Mutants of an antibody Fv against a Giardia Sm domain protein

The target was an Sm domain-containing protein from Giardia intestinalis.

Target sequence: MLQKEHLSSLIGSRVELIFTTGDKLMGTIEATDEYENILLTDVSVDNESFDRVLLSATKVTCYKVF

Starting Fv, with heavy (H:) and light (L:) chains each numbered sequentially: VH: EVQLVQSGAEVKKPGESLRISCKGSGYKFRIYTIEWVRQMPGKGLEWMGDIDLLSDLITYSPSFQGHVTISADKSISTAYLQWSSLKASDTAMYYCARGEPTGKEDIQYWGQGTLVTVSS VL: DIVMTQTPLSLPVTPGEPASISCKSSQSLLNSDLGLQFLTWYLQKPGQSPQLLIYWASNRASGVPDRFSGSGSGTDFTLKISRVEAEDVGVYYCQNTIPGLPTFGQGTKLEIK

A model of the two together, with the target as the first chain:
Amino acid sequence: MLQKEHLSSLIGSRVELIFTTGDKLMGTIEATDEYENILLTDVSVDNESFDRVLLSATKVTCYKVF
Amino acid sequence: EVQLVQSGAEVKKPGESLRISCKGSGYKFRIYTIEWVRQMPGKGLEWMGDIDLLSDLITYSPSFQGHVTISADKSISTAYLQWSSLKASDTAMYYCARGEPTGKEDIQYWGQGTLVTVSS
Amino acid sequence: DIVMTQTPLSLPVTPGEPASISCKSSQSLLNSDLGLQFLTWYLQKPGQSPQLLIYWASNRASGVPDRFSGSGSGTDFTLKISRVEAEDVGVYYCQNTIPGLPTFGQGTKLEIK
Repeated sequence: MLQKEHLSSLIGSRVELIFTTGDKLMGTIEATDEYENILLTDVSVDNESFDRVLLSATKVTCYKVF
Repeated sequence: EVQLVQSGAEVKKPGESLRISCKGSGYKFRIYTIEWVRQMPGKGLEWMGDIDLLSDLITYSPSFQGHVTISADKSISTAYLQWSSLKASDTAMYYCARGEPTGKEDIQYWGQGTLVTVSS
Repeated sequence: DIVMTQTPLSLPVTPGEPASISCKSSQSLLNSDLGLQFLTWYLQKPGQSPQLLIYWASNRASGVPDRFSGSGSGTDFTLKISRVEAEDVGVYYCQNTIPGLPTFGQGTKLEIK
């Protein structure tokens, strides 16, 4: 379970986010807001690359920090 | 090449059910979002809702909540828009579009549209 | 819902001249924590599906010519075309893209004089 205070402490960190579907997204946290939106950079999903992705932490089951 | 191909035009009567489809190809369907947009004859665009296939979350516009059902079958890379009981006011062009993981450089792709005509 | 208001609704232009379309939102689209403005521009050419032009207020989508630019802040946004070409004819829509509740403007029809 991600929380607003914990998310902001992870700004700058490389993370792997795992969704309820079992799919994974790798990215660097650039910014977060009070509504648990996460802006990520240098994103990889299933070997596809994206410069920036905005997503809601409510979609995430768990994460790893690198 | 990325494509979204929608099912053909439909002519229906009020009260009938309908499911229209949007098949994605040329990309990994399961990591993107499919959005549905209505355009009534001679009118502008209206966002109806979306399905985020990375998370399986579905979001509806308040104007369409309870009136349509959005779904998908990932095994055949297809999203659906469905009515259980059509009204004459449902006469419109319906587009699907590939949304994104929001905020990236990917070009948003649109289907060719499905014209639905509902007349009594 | 956030109301998006476009002006003008009809925009006749001479080829080679600049064009400017205004979009005003009933609420701010700025998220200062994320550094983003949730405003998107589309073009629907005659007889075609819409196509993405600009996202997050000022970012050109891939493949969009650099004569298109978006600007603005908060509630007031502008799409500019530095030199209008014949293929630019169509209806331009702005959209509030705040997650979960996107809404479109009513459209601006750009025509060649």

Every structure and outcome here came from computational prediction, and none was measured in an experiment.

The first mutant combined H:L54Y, L:N31K and L:D33Y, and its predicted affinity was far lower than that of the starting design, which remained the incumbent. H:L54 had rested against target F19 and D23, while L:N31 hydrogen-bonded to target D33 and L:D33 lay against it. The mutant could not be placed reliably, so its contacts were unknown.

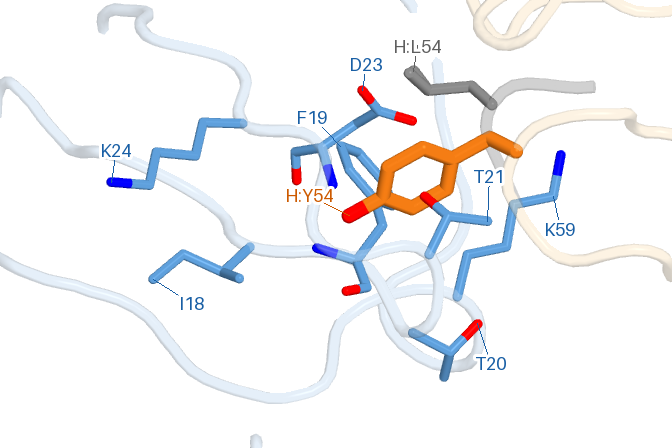
H:L54Y on the earlier pose near target F19, T21 and D23, with the old side chain gray, the new one orange and target residues blue. Here and below, any dashes link polar atoms that lie close in one sampled model; the discussion ignores those that don't recur across predictions.

H:R30K, H:K104F and L:L34M left predicted affinity about the same. The lysine preserved the salt bridge to target D23, and H:F104 reached target L39 and R52. L:M34 extended the leucine's contact with target A31–D33 to N37, I38, L39 and L54, while L:L36 lost target L39. The broader packing brought no net benefit.

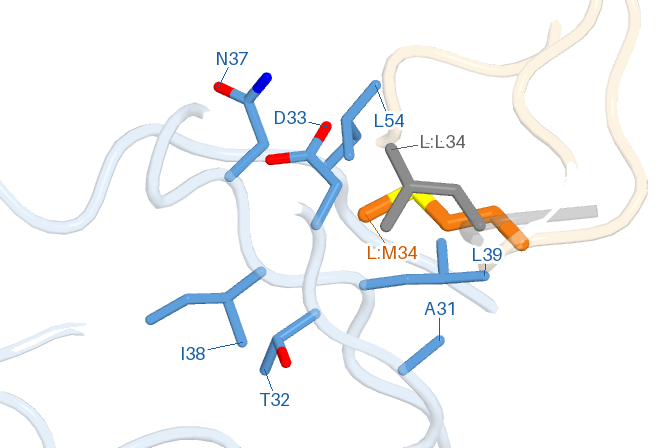
L:L34M beside target A31–D33, N37–L39 and L54.

With H:R30A, H:S55W, H:T102L and L:D33K, predicted affinity decreased sharply. Alanine removed the salt bridge to target D23, and tryptophan traded a backbone hydrogen bond to target T20 for packing on T20 and T58. H:K28 paired with target D23 and gave up its polar bonds to D46, possibly a costly exchange.

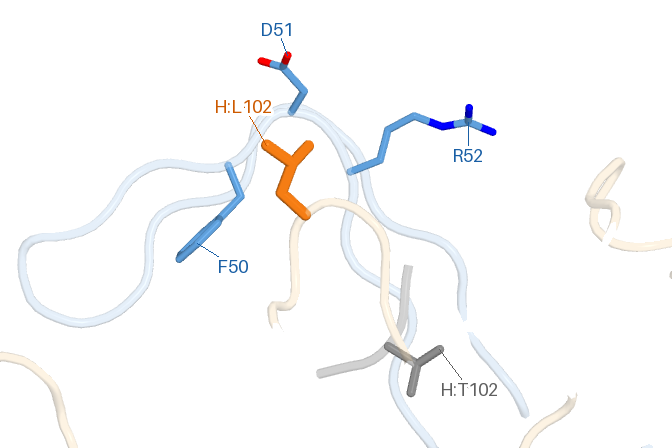
H:T102L near target F50, D51 and R52.

H:T102P with H:I107A made no appreciable difference to predicted affinity. Proline settled against target F50, whereas threonine had only grazed target R52–L54. Position H:107 made no lasting contact with either side chain.

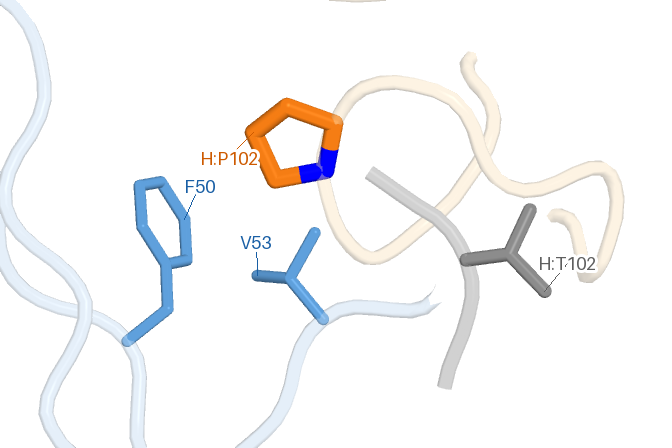
H:T102P beside target F50 and V53.

The mutant carrying H:D52S, H:T102P and H:E105N was a comparable predicted binder. Serine lost the salt bridge to target K59, and L:W56 left target R52, but asparagine removed a negative charge close to target D51. The losses and the relief from repulsion may have cancelled.

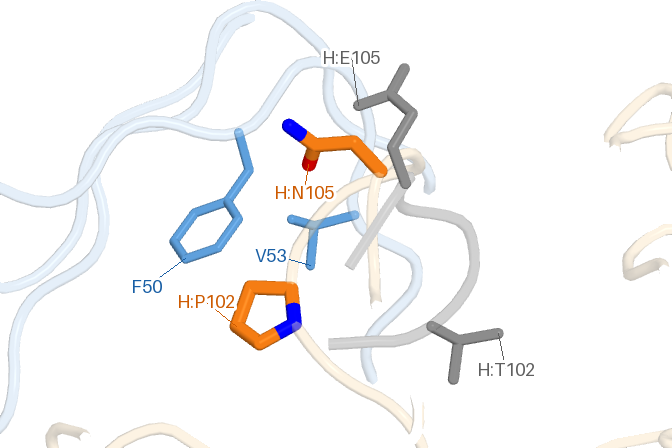
H:T102P and H:E105N with target F50 and V53.

After H:P101D, H:E105H and L:W56E, predicted affinity was essentially unchanged. L:E56 formed a salt bridge with target R52 in place of the tryptophan's packing, and histidine removed the acid beside target D51. Aspartate, however, gave up the proline's nonpolar contact with target F50, perhaps offsetting the better charge match.

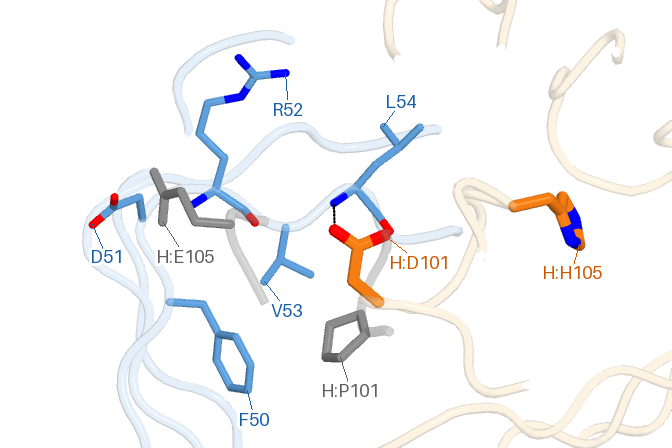
H:P101D and H:E105H along target F50–L54.

H:L53T, H:K104T, L:F38Y and L:P99Y produced a much poorer predicted binder. The heavy-chain positions had little contact before or after, and L:Y38 still lay against target L54. L:Y99 reached target Y35, whereas proline had skimmed target L54. Losing the proline might have altered CDR-L3, but the contacts showed no clear cause.

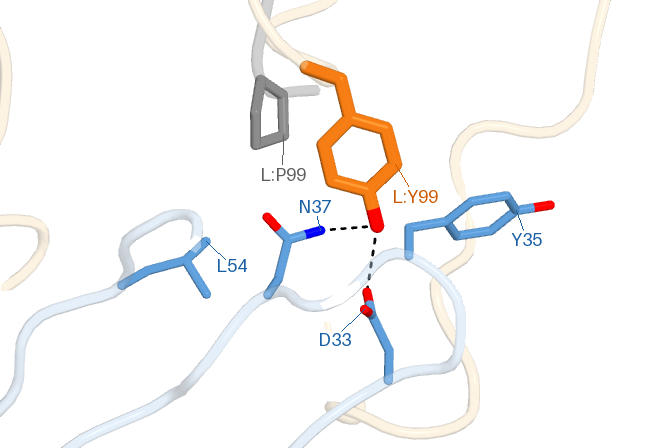
L:P99Y near target Y35, N37 and L54.

Predicted affinity was far lower with H:I31F, H:L54A and L:L34F. H:F31 left target E48 and F50 for F19 and L25, and the short H:A54 no longer reached target F19 or D23. H:Y32 also lost target F50, and H:K28 its hydrogen bond to target D46. The wider packing of L:F34 apparently could not compensate.

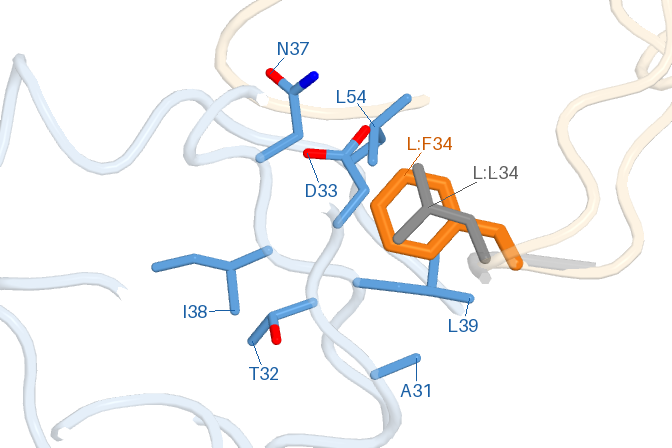
L:L34F beside target A31–D33, N37, L39 and L54.

H:R30F, H:L54Y, H:G103Y and L:D33T decreased predicted affinity. In a shifted pose, H:Y103 met target L54 and L55, but H:Y54 lost the leucine's packing on target F19 and D23. H:F30 touched target D23 without any charge to pair with it, and H:I31 came away from target V45 and E48.

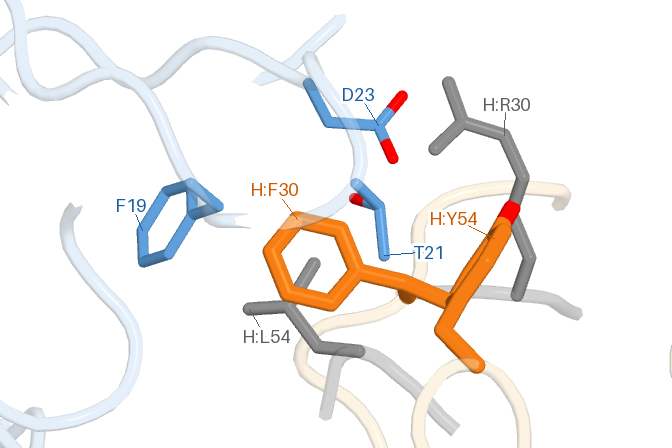
H:L54Y and H:R30F with target F19, T21 and D23.

The conservative pair H:L53I and H:D106E gave a poorer predicted binder. H:L53 had only brushed target T21, and neither new residue held a contact, so the interface did not explain the decrease. The starting design was still the incumbent.

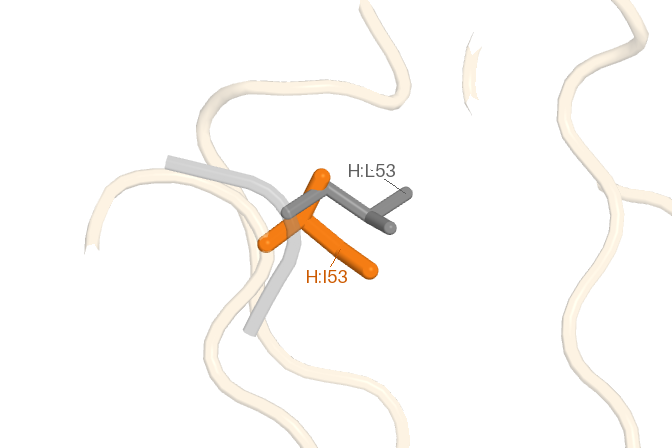
H:L53I, with no target residue near enough to draw.

H:D52M, H:T102G and H:E105N increased predicted affinity, and this mutant became the incumbent. Methionine exchanged the salt bridge to target K59 for hydrophobic packing on F19, glycine lay lightly against target L54 and L55, and asparagine removed the like charge near target D51. L:L34 also gained target L54. Since H:E105N had brought no gain alongside H:D52S and H:T102P, the methionine, the glycine or both probably mattered.

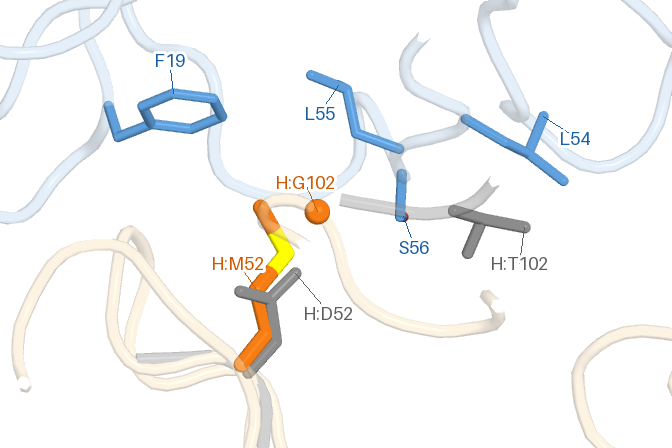
H:T102G and H:D52M with target F19 and L54–S56.

On this background, H:I31R, H:Y32F and L:D33H made predicted affinity much lower. Arginine bridged to target D23 but abandoned the isoleucine's contacts with target E48 and F50. Phenylalanine lacked the hydroxyl that had bonded to target E48. H:K28 lost its polar bonds to target D46 and H:M52 left target F19, suggesting that the disturbance spread beyond the changed residues.

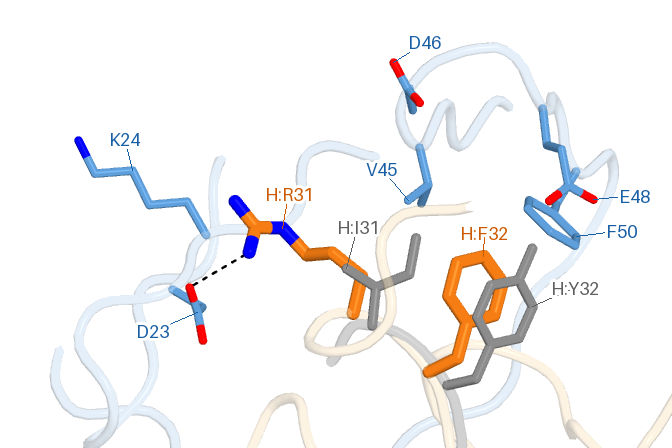
H:I31R and H:Y32F near target D23, V45, E48 and F50.

H:E100L, H:P101L, H:I107A and L:P102Y yielded a better predicted binder, and all were carried forward. None of the new side chains held a steady contact in this model. Elsewhere, H:K104 gained target D51 and L:P99 gained target N37, while H:Y32, H:M52 and L:W56 lost interactions. Removing a glutamate near an acidic stretch of the target, or reshaping the loops, may have helped, but the contacts left the cause open.

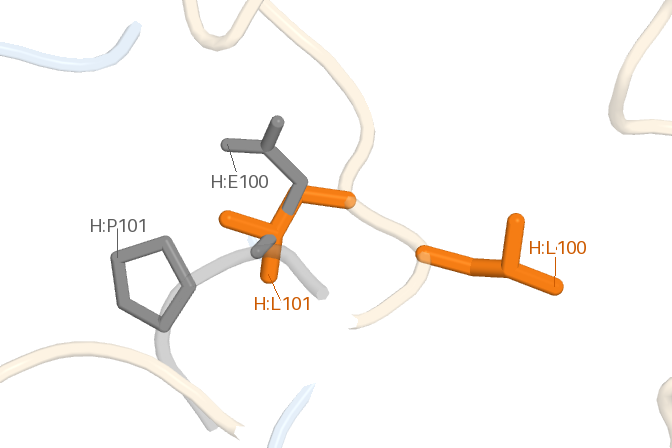
H:P101L and H:E100L, with no target residue in drawing range.

Adding H:N105M, L:L34T and L:P99Y decreased predicted affinity greatly. The smaller, polar threonine lost the leucine's packing across target A31–D33 and touched target L39 instead. Position L:99 switched from target N37 to Y35, while H:105 stayed out of contact. Either light-chain change could have been responsible.

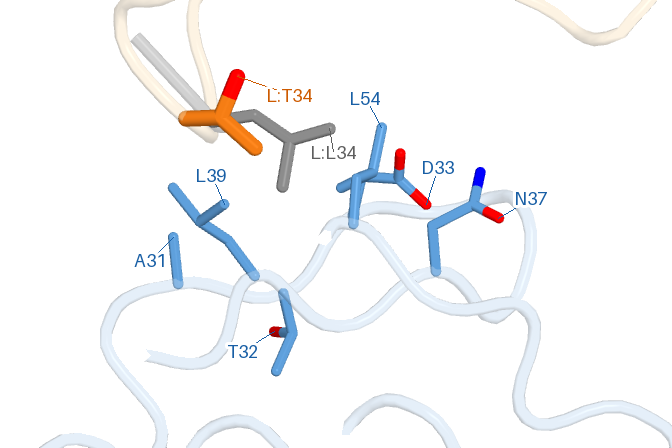
L:L34T near target A31–D33 and L39.

With L:L30Y and L:L39A, predicted affinity was higher, and the mutant replaced the incumbent. Neither position held a target contact before or after, so the effect was presumably indirect, perhaps through the shape of CDR-L1. H:L54 gained target L25 and L:W56 gained target L54, both hydrophobic pairings, while H:K104 left target D51.

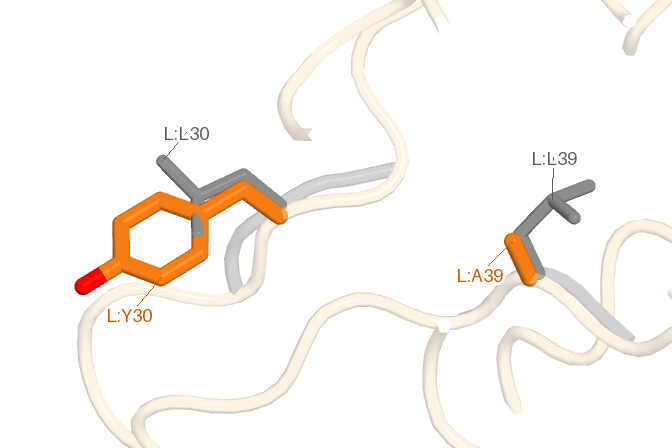
L:L30Y and L:L39A, with no target residue close enough to show.

H:K28R, H:L101M, H:D106Y and L:P99L made a far poorer predicted binder. H:L101 by now rested on target F50 and V53, and methionine added target L25 and V45. However, the pose moved, and both H:I31 and H:Y32 lost target F50, possibly through crowding. H:R28 kept a salt bridge to target D46 without the backbone hydrogen bond, and L:L99 met target Y35 instead of N37.

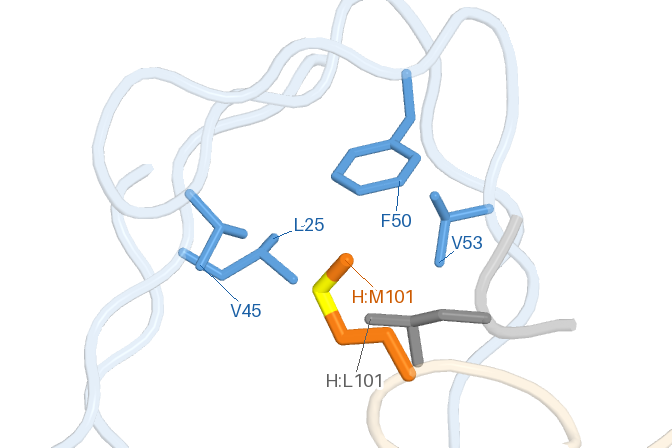
H:L101M among target L25, V45, F50 and V53.

Predicted affinity decreased steeply with H:L54A, L:D33S and L:L34A. The leucines had covered separate patches, H:L54 on target F19, D23, L25 and V45, and L:L34 on target A31–D33. Shortening both probably removed important packing, although no dependable pose emerged to show it.

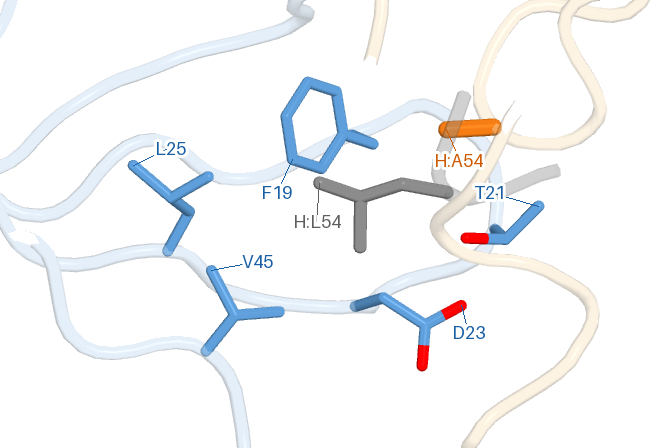
H:L54A with target F19, D23, L25 and V45.

H:L101P and H:G102T, both returns to the starting residues, gave lower predicted affinity. Proline kept target F50 but lost V53. Threonine packed against target V53 and L55 and bonded to the backbone of target L54, yet the main-chain hydrogen bond between H:G103 and target R52 disappeared. The more flexible leucine–glycine pair may have let CDR-H3 lie better along this strand.

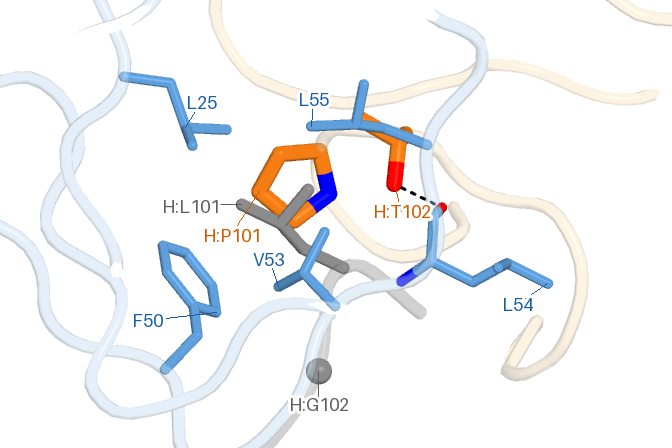
H:G102T and H:L101P near target F50 and V53–L55.

The best design overall carried H:D52M, H:E100L, H:P101L, H:T102G, H:E105N, H:I107A, L:L30Y, L:L39A and L:P102Y. It was a far better predicted binder than the start, with a confidently modelled interface.

Final sequence: VH: EVQLVQSGAEVKKPGESLRISCKGSGYKFRIYTIEWVRQMPGKGLEWMGDIMLLSDLITYSPSFQGHVTISADKSISTAYLQWSSLKASDTAMYYCARGLLGGKNDAQYWGQGTLVTVSS VL: DIVMTQTPLSLPVTPGEPASISCKSSQSLYNSDLGLQFATWYLQKPGQSPQLLIYWASNRASGVPDRFSGSGSGTDFTLKISRVEAEDVGVYYCQNTIPGLYTFGQGTKLEIK

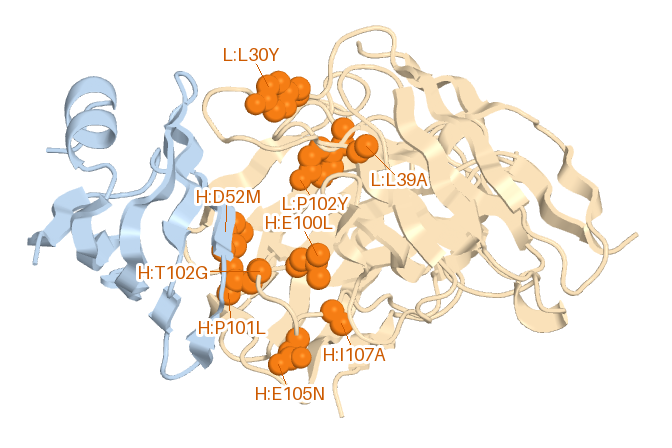
The final complex, with the target pale blue, the binder pale orange and side chains that differ from the start as orange spheres.

The predictions favored medium-sized aliphatic side chains on the target's hydrophobic strands: H:L54 on target F19, L25 and V45, H:I31 on target V45 and F50, and H:L101 on target F50 and V53. The target's acids were matched by positive charges, with H:K28 at D46 and E48 and H:R30 at D23. In CDR-H3, the preferred design had neutral residues at H:100 and H:105 and glycines at H:102 and H:103, the latter bonding to the backbone of target R52. On the light chain, it had L:N31 hydrogen-bonded to target D33, L:L34 across target A31–D33, aromatic L:F38 and L:W56 on target L54, and L:P99 against target N37. Methionine appeared tolerable at L:34, as did lysine at H:30.

The predictions disfavored mutants with alanine or tyrosine at H:54, a larger residue at H:31 or L:99, any replacement of L:D33, or a broken hydrogen bond between H:28 and the backbone of target D46. Each came with other changes, so none was established as a sole cause. Added contacts generally failed to raise predicted affinity when the existing hold of CDR-H1 and H:L54 on the target was loosened.